Client: I'm starting from a nanobody against a transmembrane protein from Candidatus Magnetomorum sp. HK-1; the sequence I have may be one domain of it. Residues are numbered sequentially along each chain.
Target: MFSNRLYKILLFLIICLPAHALAQDRAQLMKAGFIAKFVQFTTWPAELSNQSDEFLITVIGKGSIHGVFEKLFKNKKFKDSPIKVKHISKVDDINNPNILFITRDMSSELNNIFEKIRNKSIMTVSDTDGFCKKGVLINFYITDKGTLHFELNSTVIKQTPLKINLLLLEIARVIH
Starting nanobody: EVQLVESGGGLVQAGGSLRLSCVASGISIEDEFLAWYRQPPGNERDWVATILWEATFYADSVKGRFTVSRDNAKNTLYLQMNSLEPEDTATYYCWDLFANIWGQGTLVTVSS

Co-folded model of the target and the binder:
């Protein structure tokens, strides 16, 4: 009796693990799809003047999203440049990327990050509640209906050297 | 204006095949996250398949039987459905993530 119930519990957990992994892979794919659109609707003034460099996406902090980006962006181009994905853990290692993806564990480092990148043409992106209000330009969130969406910081938009198409403001949840 | 229009639904016997089409206008599908959903009669919409570039994902209930693909020149998303079962009876919808736009749907009825 007892061992039969434990076996059924173990079978249920095994079956649920693949479904959970698939849902996370789909959410990370959605984030990559959104990032491609953000690039489409944004102009990097400094990048355009250099003409030959890689489009650099840097992920700072812990987690696995950098591996997903490496796989999905392989052999792709943003702004006619090959995409390079870097994974770092320290603020001092930020070296002028086009996109800086900031993971949840970097919450205590946000002010240091903003100081390091001040006035640079860097799109900051996160997927952590509250990060947009703290100054990250774009933050992914889950709607009440369980779908992925994004929010924009309107103050950061006004301060950034990036040229962002107003269409993104019409689609986004806007944070002041 | 972004629009998605599904077609290719109809009545088919169990074990048969159908190919659904979703023609997009107002956007290029090349860099879009696109998905197929289905709504069985009297039920909520269920996710079926997703595509972004070369990456495809499928619900467990359709894996191995359904294939999502796109033709960038025709700006069209496809769902190839093989080995159809009565449980596949539903209205099938195309969805674009970024614009959060749905098509009007195409009905698939699988008879036993």
């Amino acid at each position: 009796m007892f061992s039969n119930r434990l076996y059924k519990i173990l079978l249920f957990l095994i079956i649920c693990l693949p479904a959970h992994a698939l849902a996370q892979d789909r959410a990370q794919l959605m984030k990559a799809g959104f990032i491609a659109k953000f690039v489409q609707f944004t102009t990097w003034p400094a990048e355009l003047s250099n003409q030959s460099d890689e489009f650099l996406i840097t992920v700072i902090g812990k987690g696995s999203i950098h591996g997903v980006f490496e796989k999905l962006f392989k052999n792709k181009k943003f702004k006619d440049s090959p995409i390079k994905v870097k994974h770092i853990s320290k603020v001092d290692d930020i070296n002028n990327p086009n996109i800086l993806f900031i993971t949840r564990d970097m919450s205590s480092e946000l002010n240091n990050i903003f100081e390091k990148i001040r006035n640079k043409s860097i799109m900051t992106v996160s997927d952590t509640d509250g990060f947009c209000k703290k100054g990250v330009l774009i933050n992914f969130y889950i709607t009440d209906k369980g779908t992925l969406h994004f929010e924009l910081n309107s103050t950061v938009i006004k301060q950034t050297p990036l040229k962002i198409n107003l269409l993104l403001l019409e689609i986004a949840r806007v944070i002041h | 204006e972004v629009q998605l229009v599904e077609s290719g639904g109809g009545l088919v016997q169990a074990g048969g095949s159908l190919r659904l089409s979703c023609v997009a206008s107002g956007i290029s599908i090349e860099d879009e996250f696109l998905a197929w959903y289905r709504q069985p009669p009297g039920n909520e919409r269920d996710w079926v398949a997703t595509i972004l570039w070369e990456a495809t994902f499928y619900a467990d209930s359709v894996k191995g039987r359904f294939t999502v693909s796109r033709d960038n020149a025709k700006n069209t998303l496809y769902l190839q459905m093989n080995s159809l079962e009565p449980e596949d009876t539903a209205t099938y919808y195309c969805w674009d993530l970024f614009a959060n736009i749905w098509g009007q749907g195409t009905l698939v009825t699988v008879s036993s």
How does it sit?

Consultant: It lies mainly across target helices, with strand residues at the edge. In CDR1, Glu32 forms a salt bridge with target Lys37, and Phe33 packs on target Leu29 and Met30. In CDR2, Leu52 and Phe57 cover the area around target Leu29, Trp53 packs on target Ala36, Leu72, Phe73 and Lys76, and Glu54 pairs with target Lys76. In CDR3, Trp95 and Leu97 meet target Met30, while Phe98 reaches target Phe34, Lys37, Phe41, Leu168 and Ile171. Framework Trp47 packs on target Leu22 and Arg26. All of this, like every binding outcome we discuss, is computed, not measured in a laboratory.

Client: Take E32Q + F33W + F57I, two changes in CDR1 and one in CDR2. Might this mutant be expected to bind the target more poorly?

Consultant: Yes, much poorer binding is expected, so the parent sequence stays. Before the changes, Glu32 pairs with target Lys37, Phe33 covers target Leu29 and Met30, and Phe57 covers target Leu22, Asp25 and Leu29. The mutant has no reliable modelled placement, so its new contacts can't be read. Gln32 does lose the negative charge, which may contribute, but the three changes can't be separated.

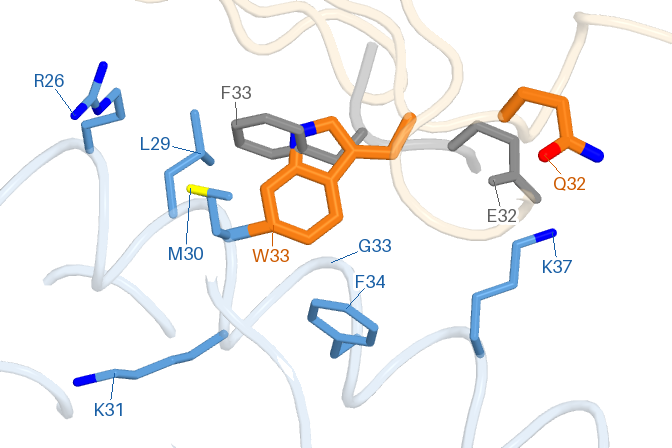
E32Q and F33W beside target Leu29, Met30 and Lys37, with old side chains gray, new ones orange and target residues blue. Dashes in these pictures mark polar contacts in a single prediction; the text follows the consensus of the predictions, so the two can differ.

Client: Next is F33Y + F57Y + L97N, one change in each CDR. Is this mutant predicted to improve on the parent sequence?

Consultant: Yes, a large improvement is predicted, and it becomes the parent sequence. Tyr33 still packs on target Leu29 and Met30, and Asn97 still packs on target Met30 and Phe34. Tyr57 keeps its predecessor's contacts and adds target Arg26. Tyrosine can offer both an aromatic face and a polar group, which may suit this mixed surface. The trio shares the credit for now.

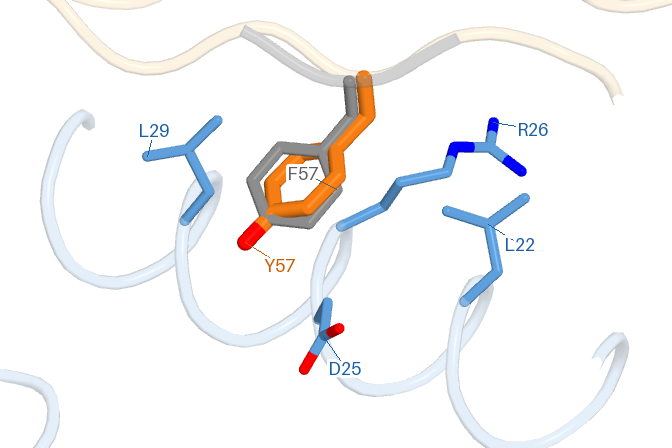
F57Y beside target Leu22, Asp25, Arg26 and Leu29.

Client: I only have budget for changes that improve binding. Does E32S, in CDR1, qualify?

Consultant: It doesn't; predicted binding goes down, and the parent sequence is kept. Glu32 packs on target Lys37 and forms a salt bridge with it. Ser32 keeps only a hydrogen bond to that lysine. The likely reason is charge: serine is neutral and cannot replace the ionic attraction.

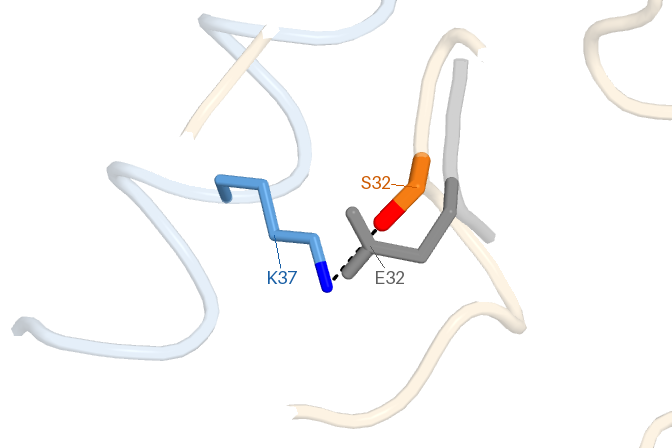
E32S beside target Lys37.

Client: Does Y33F, which restores the original CDR1 residue, reduce affinity for the target?

Consultant: Yes, predicted affinity falls sharply, so Tyr33 stays in the parent sequence. Phe33 still packs on target Leu29 and Met30, but Leu52 loses target Ala32 and Tyr57 loses target Arg26. The two side chains differ only by a hydroxyl, so that polar group probably matters here, though the listed contacts don't show how.

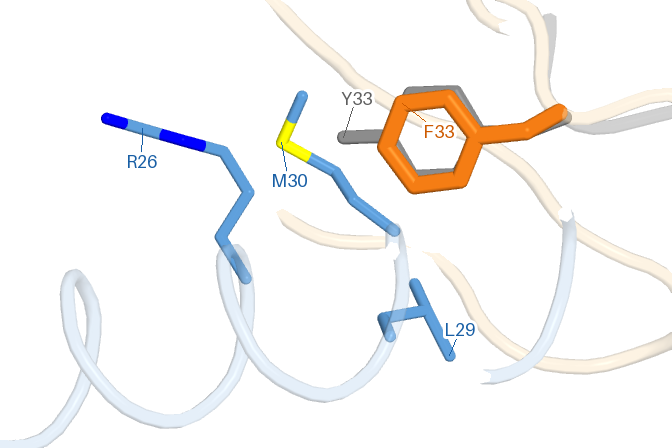
Y33F beside target Arg26, Leu29 and Met30.

Client: In CDR3, does N97W + F98L + N100D cost us anything in binding?

Consultant: Yes, a large loss is predicted, and the parent sequence is unchanged. Asn97 packs on target Met30 and Phe34. Phe98 spans target Phe34, Lys37, Phe41, Phe150, Leu168 and Ile171, while Asn100 has no steady contact. The mutant's placement is unreliable, so the contacts can't tell us which change does the damage.

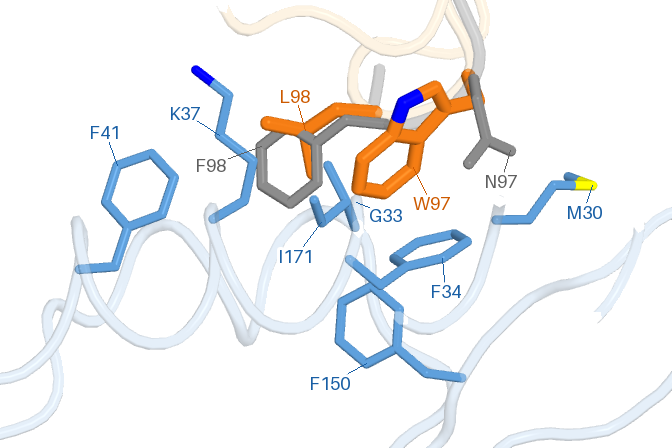
N97W and F98L beside target Met30, Phe34, Lys37, Phe41, Phe150 and Ile171.

Client: Consider D31S + Y33F in CDR1 with N97H in CDR3. Might we expect poorer binding?

Consultant: Yes, much poorer binding is expected; the parent sequence holds its place. Position 31 has only slight contact with the target before and after. Phe33 shifts toward target Gly33 and Phe34, losing Leu29, while His97 keeps target Met30 and Phe34. Elsewhere, Glu32, Trp47 and Leu52 each lose a packing contact, and Trp95 gains target Thr147. Y33F is harmful alone, so it probably contributes, but the other two shares are unknown.

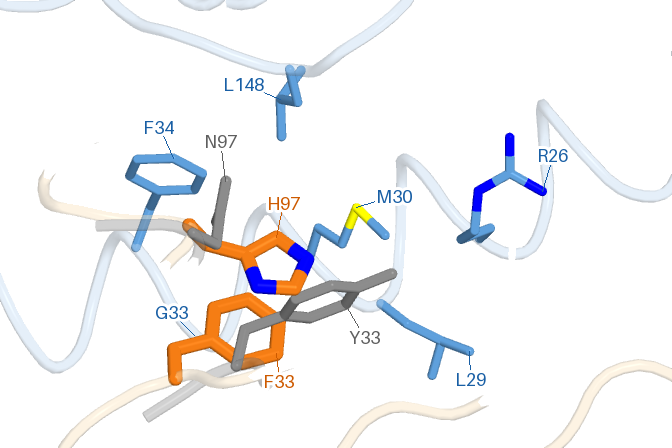
Y33F and N97H beside target Leu29, Met30, Gly33 and Phe34.

Client: What about E54D + Y57F in CDR2 plus N97L in CDR3? Is that mutant predicted to be an improvement?

Consultant: No, it is predicted to be roughly equal, so the parent sequence is retained. Residue 54 makes no steady target contact in either version. Phe57 keeps target Leu22, Asp25, Arg26 and Leu29, and Leu97 keeps target Met30 and Phe34. Preserved packing probably explains the level result, although opposing effects could also cancel.

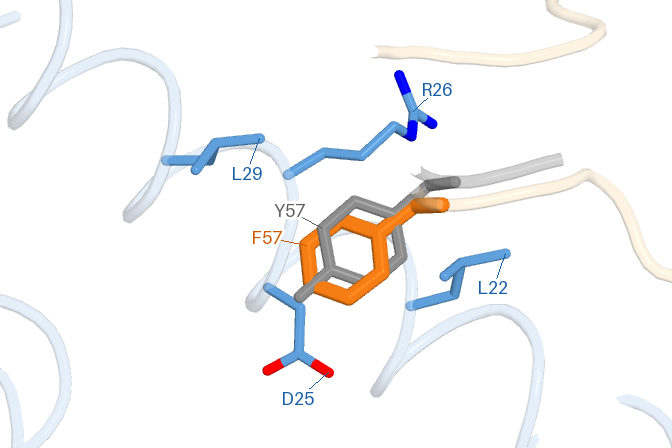
Y57F beside target Leu22, Asp25, Arg26 and Leu29.

Client: Does F98L alone, in CDR3, qualify for my budget?

Consultant: It doesn't; predicted binding drops sharply, and Phe98 remains in the parent sequence. Phe98 packs on target Phe34, Lys37, Phe41, Phe150, Leu168 and Ile171. Leu98 keeps only Phe34, Lys37 and Ile171. Leucine is smaller and lacks an aromatic ring, so it probably fills this greasy pocket less completely.

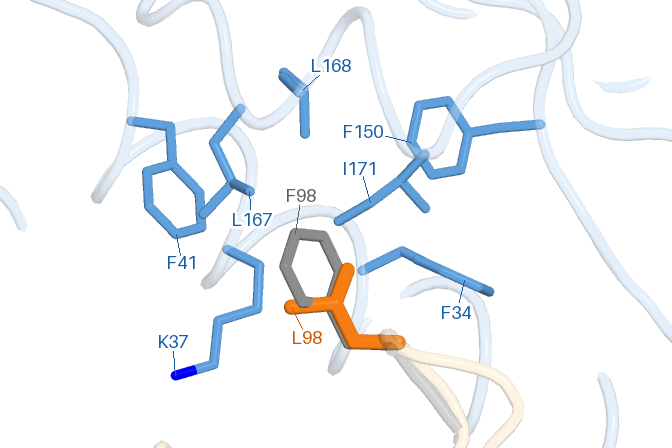
F98L beside target Phe34, Lys37, Phe41, Phe150, Leu168 and Ile171.

Client: Does Y57L, in CDR2, reduce affinity for the target?

Consultant: No, predicted affinity increases, and this mutant becomes the parent sequence. Leu57 packs on the same target residues as Tyr57: Leu22, Asp25, Arg26 and Leu29. Framework Tyr37 also gains a hydrogen bond to target Arg26. Leucine's wholly nonpolar side chain may suit the greasy part of this patch better.

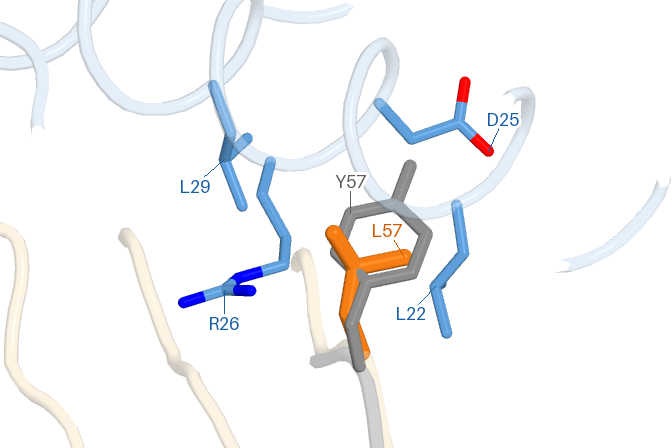
Y57L beside target Leu22, Asp25, Arg26 and Leu29.

Client: Does L57I + Y58A in CDR2, with F98S in CDR3, cost us binding?

Consultant: Yes, a large loss is predicted, leaving the parent sequence as it was. Ile57 keeps all of Leu57's contacts, and position 58 only grazes target Leu22 either way. Ser98, however, retains just target Lys37 from Phe98's broad set. Losing that large nonpolar surface is the likeliest cause, though the changes aren't isolated.

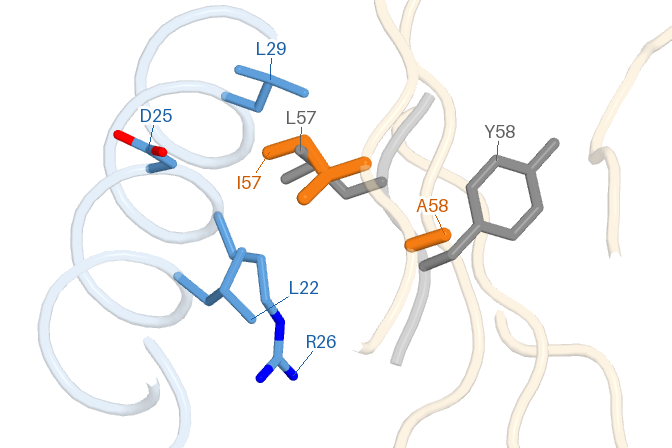
L57I and Y58A beside target Leu22, Asp25, Arg26 and Leu29.

Client: Might A55L, a larger side chain in CDR2, be expected to bind more poorly?

Consultant: Yes, poorer binding is expected, and Ala55 stays in the parent sequence. Ala55 packs on target Leu29, whereas Leu55 makes only slight contact with target Leu29 and Leu72. Nearby, Trp53 loses its packing on target Leu72. The added bulk probably disturbs a close fit.

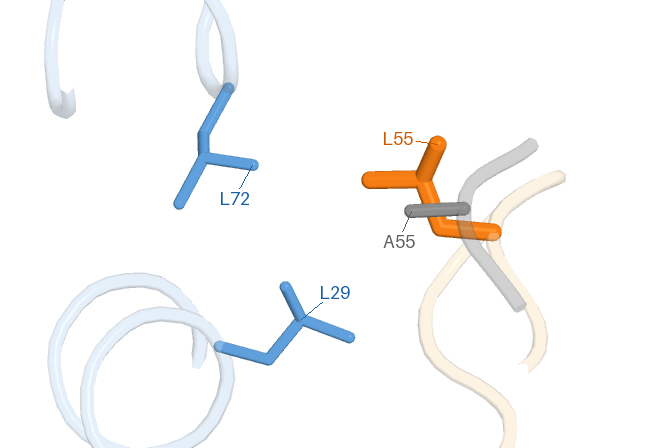
A55L beside target Leu29 and Leu72.

Client: Is D31N + Y33F + N97D, spanning CDR1 and CDR3, predicted to improve on the parent sequence?

Consultant: No, it is predicted to be a large step backward, so nothing is carried forward. Asn31 still has only marginal contact, Phe33 keeps target Leu29 and Met30, and Asp97 adds target Met30 to Phe34. Tyr37 loses its hydrogen bond to target Arg26. Removing Tyr33's hydroxyl may again contribute, but the contacts don't divide the blame.

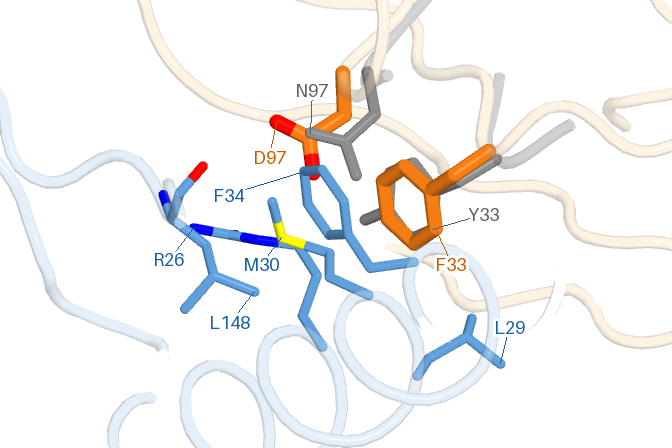
Y33F and N97D beside target Arg26, Leu29, Met30 and Phe34.

Client: Does L52I, in CDR2, qualify as a gain?

Consultant: It doesn't; predicted binding goes down, and the parent sequence keeps Leu52. That leucine packs on target Leu29, Ala32 and Gly33, while Ile52 holds only Leu29. Both side chains are nonpolar and equal in size, so shape is the probable difference.

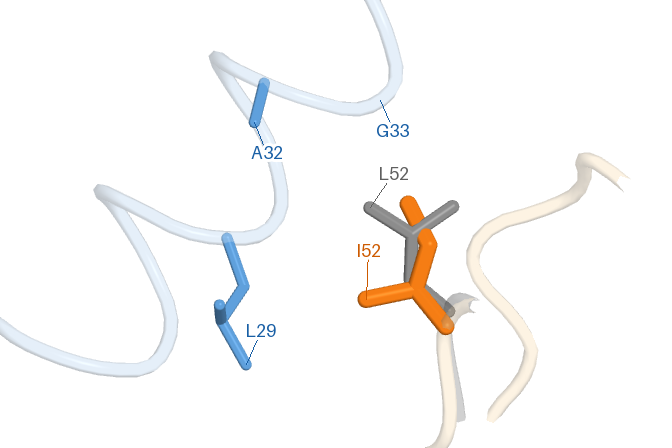
L52I beside target Leu29, Ala32 and Gly33.

Client: Does W53G, also in CDR2, reduce affinity?

Consultant: Yes, a large fall in affinity is predicted; the parent sequence stands. Trp53 packs on target Ala36, Leu72, Phe73 and Lys76, but Gly53 has no steady contact. Leu52 loses target Ala32, and the salt bridge to target Lys76 passes from Glu54 to Asp31. Glycine has no side chain to replace the indole's broad surface, the probable main cause.

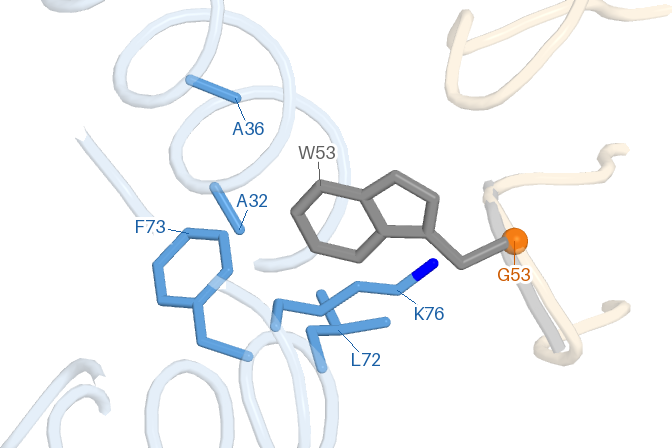
W53G beside target Ala36, Leu72, Phe73 and Lys76.

Client: Now that residue 57 is leucine, does F98L still cost us binding?

Consultant: Yes, a plain loss is predicted, so Phe98 is kept. As before, Leu98 retains target Phe34, Lys37 and Ile171 but gives up Phe41, Phe150 and Leu168. The smaller, nonaromatic side chain again probably leaves the pocket underfilled.

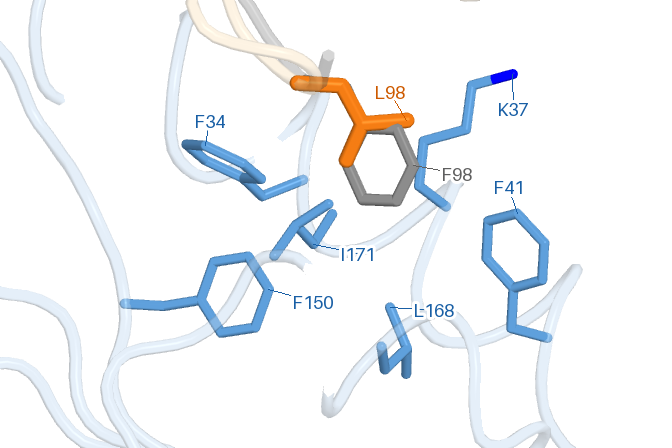
F98L, with leucine at position 57, beside target Phe34, Lys37, Phe41, Phe150, Leu168 and Ile171.

Client: Might T50V + Y58F + A59I, all in CDR2, bind more poorly?

Consultant: No, similar binding is expected, and the parent sequence is not replaced. Val50 trades a slight touch on target Leu29 for packing on Arg26, while residues 58 and 59 still only brush target Leu22. Tyr37 loses its hydrogen bond to target Arg26. Small gains and losses may offset one another.

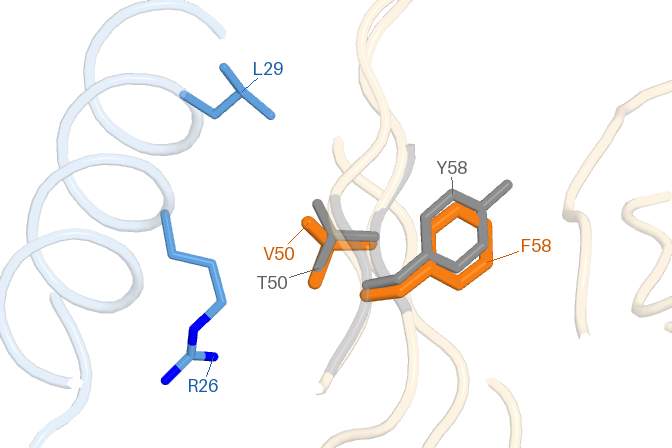
T50V and Y58F beside target Arg26 and Leu29.

Client: Is L52Q + L57P + Y58H, again in CDR2, predicted to be an improvement?

Consultant: No, a large step backward is predicted, and the parent sequence remains. Gln52 only lightly touches target Leu29 and Gly33. Pro57 keeps Leu29 but loses target Leu22, Asp25 and Arg26. His58 still just grazes Leu22, and Tyr37's hydrogen bond to Arg26 disappears. Weaker nonpolar packing at 52 and 57 probably explains much of this, without separating them.

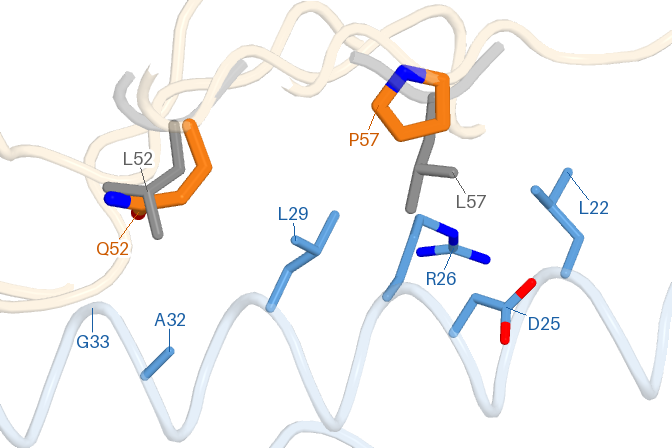
L52Q and L57P beside target Leu22, Asp25, Arg26, Leu29, Ala32 and Gly33.

Client: Does Y33K + L52P + W53Y, across CDR1 and CDR2, qualify?

Consultant: It doesn't; predicted binding falls sharply, and the parent sequence stays. It loses the established roles of Tyr33 on target Leu29 and Met30, Leu52 on Leu29, Ala32 and Gly33, and Trp53 around Leu72 and Phe73. The mutant has no dependable placement, so no single change can be blamed.

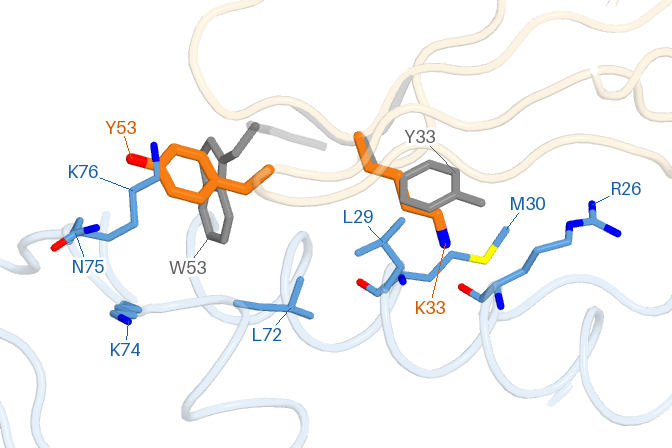
Y33K and W53Y, laid onto the earlier design's pose, beside target Leu29, Met30, Leu72 and Lys76.

Client: Which design stands at the end?

Consultant: The Y57L mutant, which also carries F33Y and L97N. It is predicted to bind far better than the starting design.
Final nanobody: EVQLVESGGGLVQAGGSLRLSCVASGISIEDEYLAWYRQPPGNERDWVATILWEATLYADSVKGRFTVSRDNAKNTLYLQMNSLEPEDTATYYCWDNFANIWGQGTLVTVSS

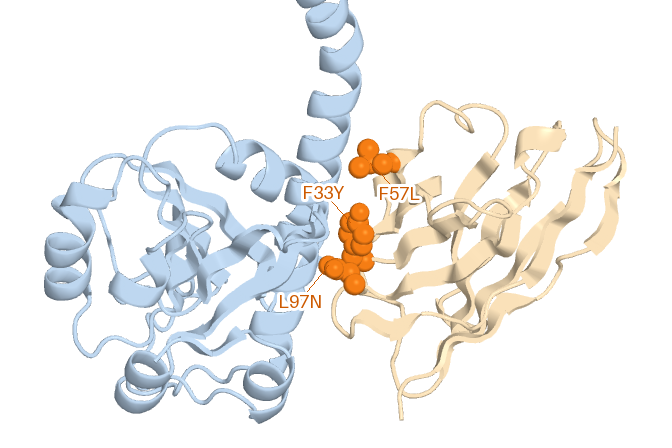
The whole final complex, with the target pale blue, the nanobody pale orange and the side chains that differ from the start as orange spheres.

Client: So what does this target want from a binder?

Consultant: The predictions favor a broad nonpolar surface with charge at its edges. Keep Phe98 for the pocket around target Phe34, Phe41 and Ile171, and Trp53 for the patch around target Leu72 and Phe73. Leu52 suits target Leu29, Ala32 and Gly33 better than isoleucine does. Position 57 favors leucine over tyrosine; its other replacements were tested only in combinations. Keep Tyr33, since phenylalanine is predicted to be worse even with similar packing.

Glu32 should stay acidic to pair with target Lys37. Glu54 can pair with target Lys76, but its own importance isn't isolated. Position 55 favors alanine over leucine. Position 97 looks more tolerant, since leucine appears in a mutant that holds level, but asparagine's separate benefit is unproven. Avoid shrinking the large anchors at 53 and 98, adding bulk at 55, or removing the charge at 32.